Design review of a minibinder against UDP-glycosyltransferase 73B4

The starting design was a 64-residue minibinder that had no well-defined position on its target, a stretch of the flowering-plant enzyme UDP-glycosyltransferase 73B4. Every structure and binding outcome here was computed rather than measured.

Target sequence: MASSQPHVVIFPYMAQGHTLPLLDLSKAFSGIGVKVTIITTPLNETSIQTYITKNHHIHLKVIPFPCVDDLPKGCENTSHLPSMDSLVPFLYATKGLQFHFQQVLQDMSNSDDEGLPLCVISDFFFGP

Starting binder: MLVLEMINVEIYVIRHKKETIEILKPLLRMAVEEVSKSLDPEEKEEARKRLIEFLKKIDKADDN

Here is the predicted structure of the unmutated complex.
């Protein structure tokens, strides 16, 4: 048997239609006693917290959303975009999240209390 | 049913890949069963089929 509680990190892409399946998976893991950490950004935090409310095994970790040229402030989800003209800058900004996400994983690996998660489940394209 | 649609989901294994997958499979099965409790029998069976297909995908990626 495993000697510690299984821990899964879930990192949903910030797009309409992509987030809910991974959030529902998070709730299901929580329901069977798996610790879940959801990675998100400041302007997506409230909606995610509202959706997962009363799930005590689910924790949010907020990382900064990169600033890039041609993307208005306040855009951290495709639903925030003023037009499709902002889509390419948005995709570029989301690739910049890899650096902060890797730091979160490294901080977890350096912590005696947390340890490494079993896996990361994401609909981003993150390479190792 | 839309809850269980597996859009291009990637699993990034942090530890030893084979050991992690063997631990992950029963957890995924249990999680899908938990979500499926409110589904009718037809939706429940479809969810199980999609889970099985997803688990096979994970096994094949492990070999390559």
């Amino acid at each position: 048997m495993a000697s510690s509680q299984p821990h899964v990190v879930i990192f949903p892409y910030m797009a309409q239609g992509h987030t809910l399946p991974l959030l529902d998976l998070s709730k299901a893991f929580s329901g069977i006693g798996v610790k879940v950490t959801i990675i998100t950004t400041p302007l997506n935090e409230t909606s995610i917290q509202t959706y997962i409310t009363k799930n005590h095994h689910i924790h949010l970790k907020v990382i900064p959303f990169p600033c890039v040229d041609d993307l208005p402030k306040g855009c951290e989800n495709t639903s925030h975009l003023p037009s499709m003209d902002s889509l390419v800058p948005f995709l570029y900004a989301t690739k910049g999240l890899q650096f902060h996400f890797q730091q979160v994983l490294q901080d977890m690996s350096n912590s005696d209390d947390e340890g490494l998660p079993l896996c990361v489940i994401s609909d981003f394209f993150f390479g190792p | 049913m839309l809850v269980l649609e597996m859009i291009n989901v990637e699993i990034y294994v942090i530890r030893h890949k084979k050991e992690t997958i063997e631990i992950l499979k029963p957890l995924l099965r249990m999680a899908v069963e938990e979500v499926s409790k409110s589904l009718d029998p037809e939706e429940k069976e479809e969810a199980r089929k999609r889970l099985i297909e997803f688990l096979k995908k994970i096994d094949k990626a492990d070999d390559n």

Candidate 1. V9T put a hydroxyl on the binder's loop residue Val9, which had no assignable contacts. Applied to this binder, the mutation was predicted to be about neutral for binding. The threonine variant also failed to settle on the target, so the comparison said little about this position. The starting design remained the running best.

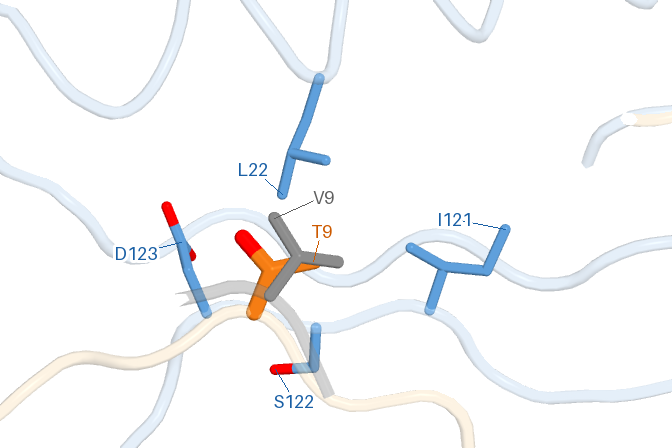
V9T is shown with target Leu22, Ile121, Ser122 and Asp123, the old side chain in gray, the new one in orange and the target's residues in blue. The close-ups each come from a single predicted structure, whose polar contacts are dashed; the text goes by what most predictions agree on, which may be fewer bonds.

Candidate 2. L2P, E10R and I23L altered a loop, the strand and the first helix of the still unplaced binder. Predicted binding improved greatly, and all three were carried forward. Arg10 formed a backbone hydrogen bond with target Ser122 and packed against target Phe125, Leu23 grazed target Leu118, and Pro2 made no lasting contact. Pairing with the target's strand plausibly anchored the binder, although no single mutation could be credited.

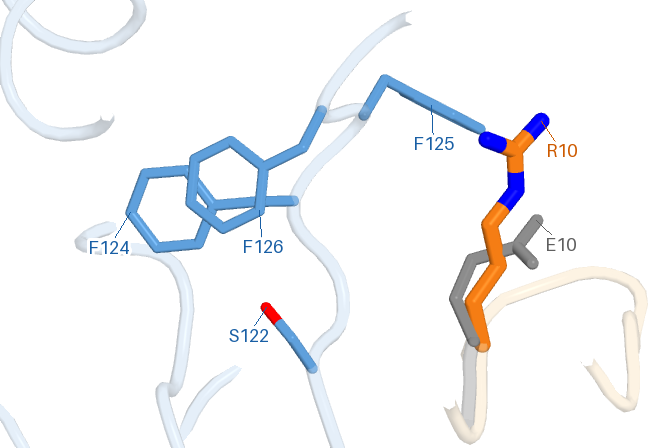
E10R is shown with target Ser122, Phe124, Phe125 and Phe126.

Candidate 3. V9T was tried again, now that the binder's Val9 lightly touched target Leu22, Ile121, Ser122 and Asp123. Modelled target engagement was sharply reduced relative to the running best, and the binder lost its defined pose. Threonine is nearly valine's shape, so the likely cost was placing a polar group near Leu22 and Ile121. A mutation that seemed harmless in an undocked binder mattered once there was an interface.

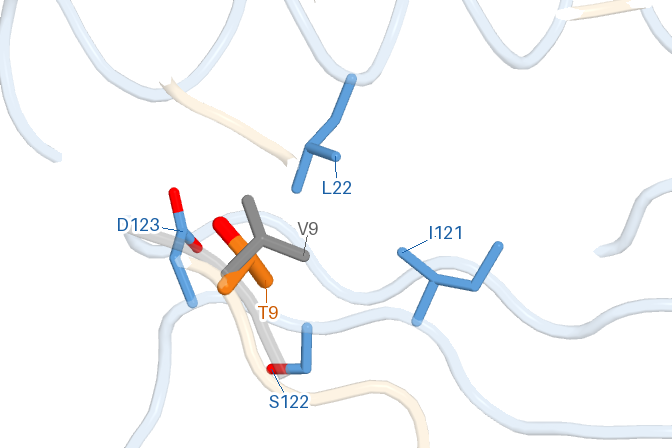
V9T is shown beside target Leu22, Ile121, Ser122 and Asp123.

Candidate 4. N8D, Y12L and M30E came together. The binder's Asn8 had brushed target Asp123, Tyr12 had packed and backbone-bonded with target Val120, and Met30 had lain against target Ala28, Phe29 and Ile32. The set appeared strongly unfavorable to predicted binding. Leu12 kept the backbone bond without the packing, and Glu30 reached only Ile32. The binder's Arg15 lost target Pro117 and Leu118, despite some new packing elsewhere. Acids beside a nonpolar patch and near Asp123 may have contributed.

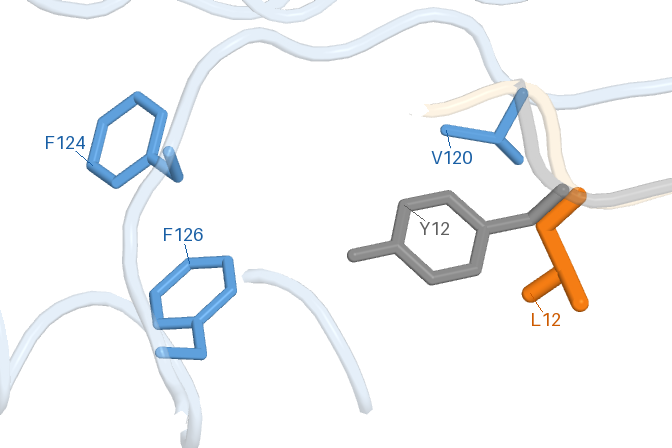
Y12L is shown with target Val120, Phe124 and Phe126.

Candidate 5. N8R, L27I and A31R replaced the binder's Asn8, near target Asp123; Leu27, against target Phe29 and Val34; and Ala31, against target Leu25. Following these mutations, the binder was expected to bind much more weakly. Arg31 gained a salt bridge to target Asp24 and Ile27 traded Val34 for Ile32, but the binder's Ile14 lost target Val120 and its Met30 lost Phe29 and Ile32. The long arginine may have displaced the helix, at a cost the salt bridge did not repay.

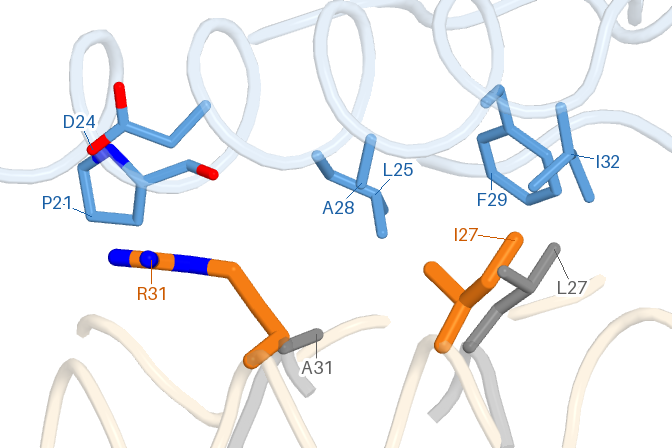
L27I and A31R are shown with target Asp24, Leu25, Phe29 and Ile32, the old binder laid onto the new pose.

Candidate 6. L4N, E5F and P26R changed two loop positions and a helix position, none in steady contact with the target. In the prediction they helped binding, and all three joined the running best. Phe5 packed on target Pro21, while Asn4 and Arg26 stayed uninvolved. The binder's Val9, Tyr12 and Leu23 gained target Leu22, Phe126 and Pro6 respectively, though its Leu27 and Met30 slipped off target Phe29. An aromatic ring suits a proline surface, and removing a proline may have steadied the helix, but neither effect was isolated.

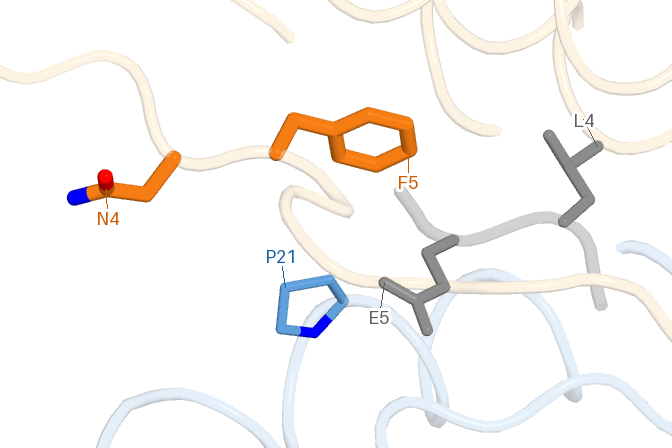
L4N and E5F are shown with target Pro21, the old binder laid onto the new pose.

Candidate 7. M6H, R15N and V35I were combined. The binder's Met6 had skimmed target Pro21 and Leu25, Arg15 had packed along target Leu116, Pro117 and Leu118, and Val35 had rested on target Asp24 and Leu25. Together the mutations were predicted to be highly detrimental to binding. Asn15 retained only the backbone bond to Leu118, His6 made no steady contact, and the binder's Phe5 left Pro21. Ile35 added target Ala28, which probably could not offset the packing lost at both ends of the strand.

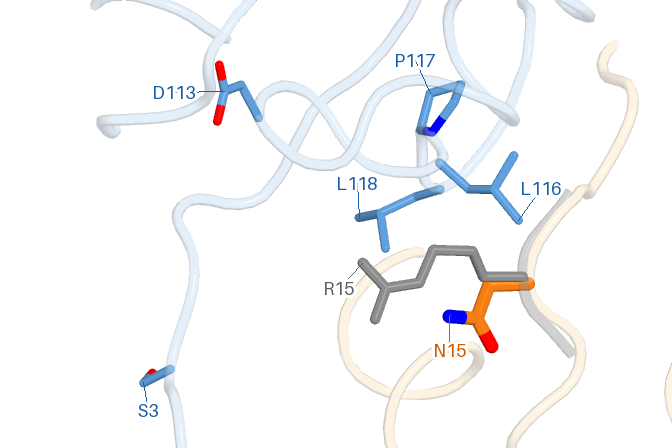
R15N is shown with target Leu116, Pro117 and Leu118.

Candidate 8. I14F, L27E and A31V altered three nonpolar contacts. The binder's Ile14 had spanned target Leu116 through Val120, Leu27 had met target Pro6, Ile32 and Val34, and Ala31 had sat on target Ala28 and Phe29. Computed binding deteriorated severely versus the running best, and no reliable pose remained. A charge in Leu27's hydrophobic pocket, or added bulk at either of the other sites, could have been responsible.

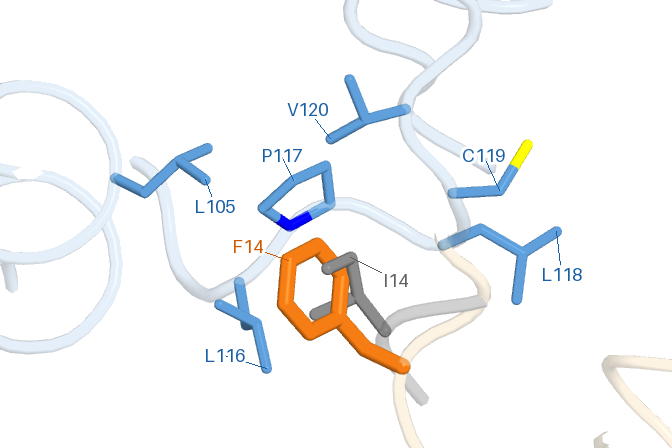
I14F is shown with target Leu105 and Leu116 through Val120.

Candidate 9. F5I, R15I and M30Y replaced the binder residues lying on target Pro21, on target Leu116 through Leu118, and on target Ile32, respectively. Predicted engagement fell far below the running best. Each replacement kept its predecessor's partners, while the binder's Leu27 gained target Phe29 and its Ala31 lost target Ala28. These small shifts did not explain so large a drop.

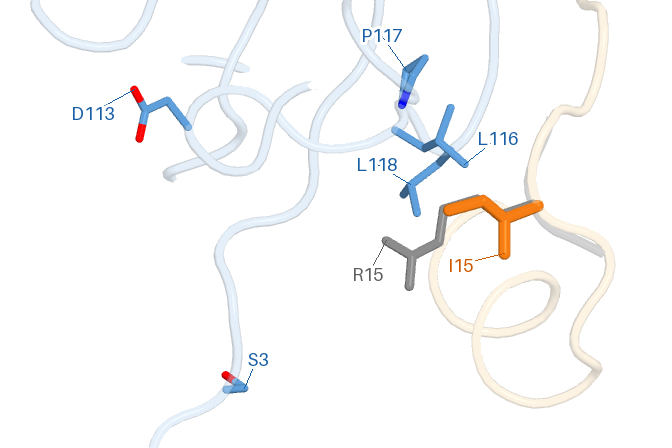
R15I is shown with target Asp113, Leu116, Pro117 and Leu118.

Candidate 10. I11V, L27R and V35A changed the binder's Ile11, packed on target Cys119 and Ile121; Leu27, in the pocket of target Pro6, Ile32 and Val34; and Val35, on target Asp24 and Leu25. Placed in the running best, they seemed very unfavorable to modelled binding. The binder could no longer be positioned with confidence. Trimming two hydrophobic side chains while charging a third probably weakened strand and helix contacts together.

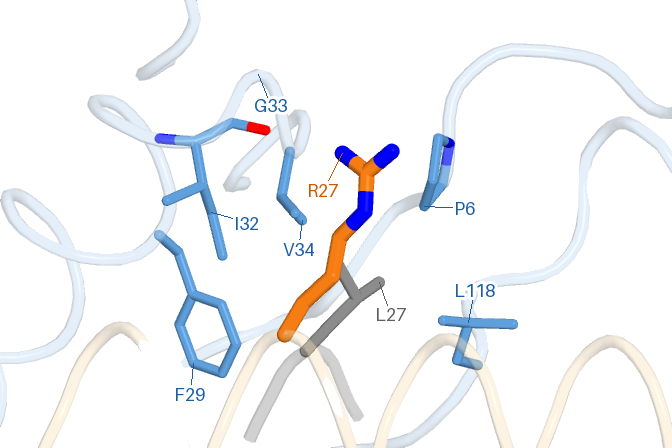
L27R is shown with target Pro6, Phe29, Ile32 and Val34, the variant laid onto the earlier design's pose.

Candidate 11. I11Y alone replaced the binder's strand isoleucine that lay against target Cys119 and Ile121. Afterward the binder was predicted to bind far more weakly, and it had no settled pose. This single change showed that position 11 was sensitive in its own right. Tyrosine's larger ring and polar tip probably fitted poorly where a compact, branched side chain had sat.

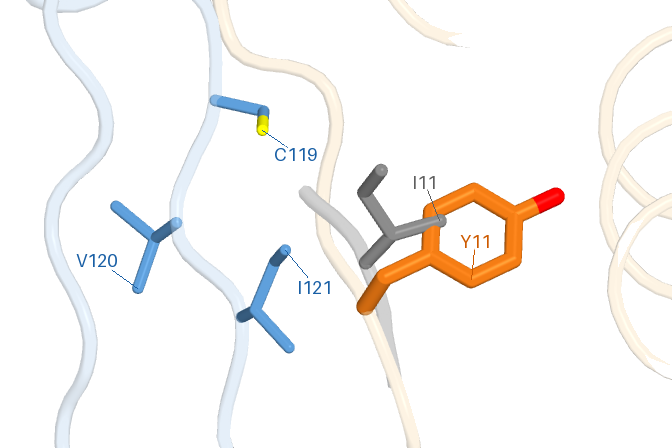
I11Y is shown with target Cys119, Val120 and Ile121.

Candidate 12. I11S, L27N and V35K put polar residues at the binder positions covering target Cys119 and Ile121; Pro6, Ile32 and Val34; and Asp24 and Leu25. They appeared to hurt predicted binding badly, leaving no dependable pose. Lysine might in principle have paired with Asp24, but the loss of nonpolar surface across these sites likely dominated.

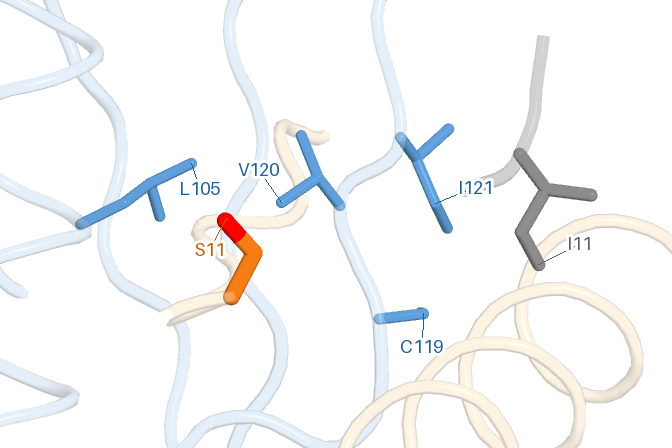
I11S is shown with target Leu105, Cys119, Val120 and Ile121, the variant laid onto the earlier design's pose.

Candidate 13. N8Q, I11P and V13I fell in and beside the binder's strand. Asn8 had lightly touched target Ser122 and Asp123, Ile11 had packed on target Cys119 and Ile121, and Val13 had grazed target Leu118 and Cys119. The combination was predicted to be very detrimental to binding, and the pose became indeterminate. Proline lacks a backbone amide hydrogen and distorts strands, making it the likeliest cause, though it was not tested alone.

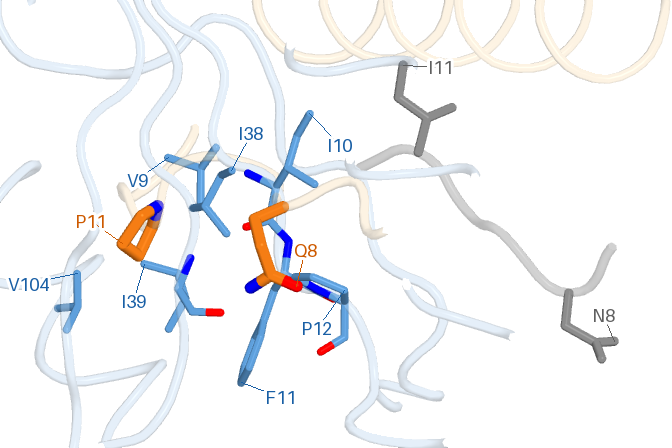
I11P and N8Q are shown with target Val9 through Pro12, Ile38 and Ile39, the variant laid onto the earlier design's pose.

Candidate 14. N8D, V9K and L28A replaced the binder's Asn8, just touching target Ser122 and Asp123; Val9, packed on target Leu22; and Leu28, at the edge of target Phe29. Expected binding deteriorated steeply, and the binder lacked a clear placement. Lysine's effect could not be separated from the others, but the result agreed with candidate 3 in suggesting that position 9 should stay nonpolar.

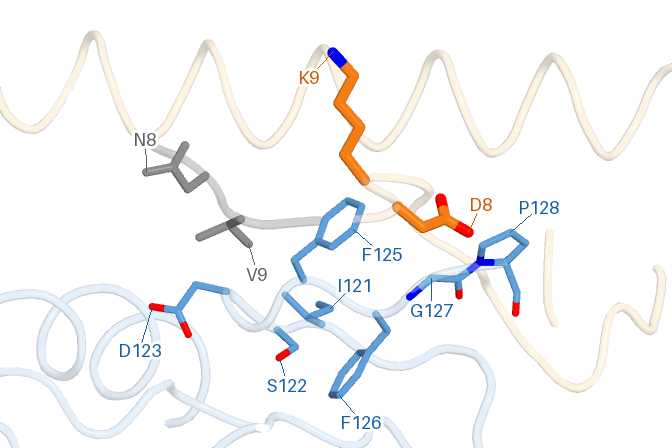
V9K and N8D are shown with target Ile121, Ser122, Asp123 and Phe125, the variant laid onto the earlier design's pose.

Candidate 15. Y12R replaced a binder tyrosine that had packed on target Val120 and Phe126 and hydrogen-bonded to the backbone of each. Modelled engagement improved relative to the running best, and the mutation was kept. Arg12 retained only the backbone bond to Val120, so the contacts did not account for the gain. Tyrosine's packing was evidently dispensable here, even though leucine had been part of a losing set in candidate 4.

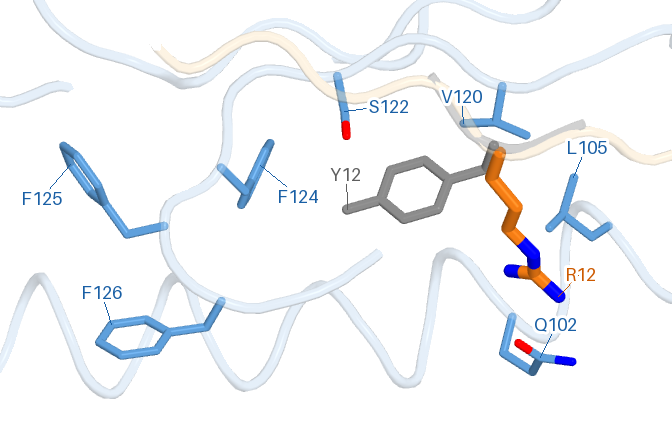
Y12R is shown with target Gln102, Leu105, Val120 and Phe126.

Candidate 16. L28W enlarged a binder helix residue that had only brushed target Phe29 and Ile121. The mutation seemed strongly unfavorable to predicted binding. Trp28 packed on both and on target Leu25, and the binder's Asn4 and Phe5 picked up contacts. However, the binder's Val9 lost target Leu22, its Ile11 lost target Ile121 and its Arg15 lost target Pro117. The bulky ring probably wedged the strand out of its fit.

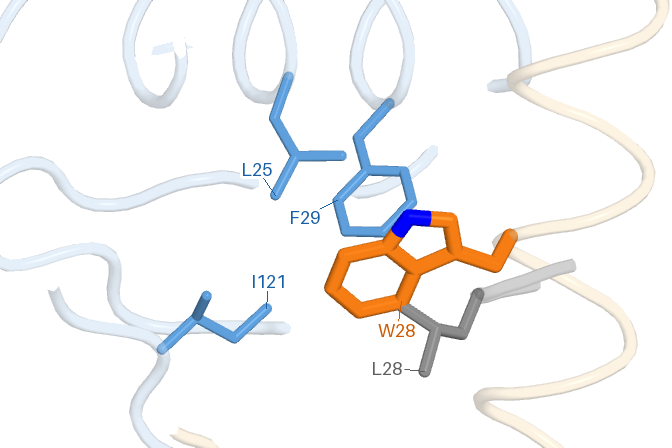
L28W is shown with target Leu25, Phe29 and Ile121.

Candidate 17. I14V, L24M and L27V were conservative changes to the binder's Ile14, along target Leu116 through Val120; Leu24, on target Leu118 and Cys119; and Leu27, among target Pro6, Ile32 and Val34. Following them, binding was predicted to be much weaker, with no trustworthy pose. All three stayed nonpolar, suggesting that side-chain length and shape mattered at one or more of these sites.

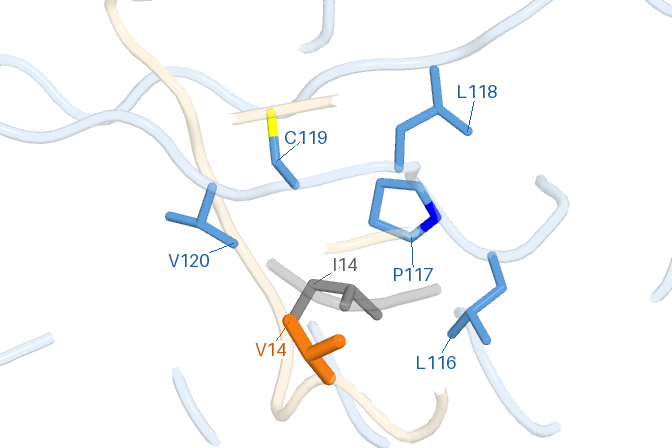
I14V is shown with target Leu116 through Val120, the variant laid onto the earlier design's pose.

The best design overall was candidate 15, carrying L2P, L4N, E5F, E10R, Y12R, I23L and P26R. It had a confidently modelled interface and was predicted to bind far better than the start.

Final binder: MPVNFMINVRIRVIRHKKETIELLKRLLRMAVEEVSKSLDPEEKEEARKRLIEFLKKIDKADDN

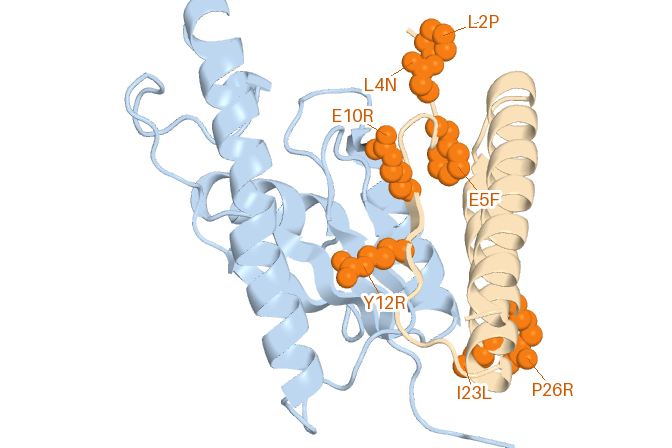
The whole final complex is shown with the target in pale blue, the binder in pale orange and the side chains that differ from the start as orange spheres.

On this target, the predictions favored a binder strand paired with the target's backbone, with Arg10 bonded to target Ser122, Arg12 to target Val120, and Ile14 and Arg15 to target Leu118. Compact hydrophobic side chains supported that pairing: Val9 on target Leu22, Ile11 on target Cys119 and Ile121, and Ile14 along target Leu116 through Val120. Arginine was preferred to tyrosine at position 12, and Phe5 covered target Pro21.

They also favored a closely fitted nonpolar helix face, with Leu24 on target Leu118 and Cys119, Leu27 among target Pro6, Ile32 and Val34, Met30 on target Ile32, a small Ala31 against target Ala28 and Phe29, and Val35 on target Asp24 and Leu25. Every candidate that altered these positions fared worse in prediction, though always with several mutations at once.

The clearest things to avoid, each tested alone, were polar threonine at binder position 9 and large aromatics at positions 11 and 28. Grouped mutations also argued against proline in the strand and against charged or shortened side chains at position 27. The predictions did not favor extra packing or a salt bridge when it came at the expense of the strand's existing fit.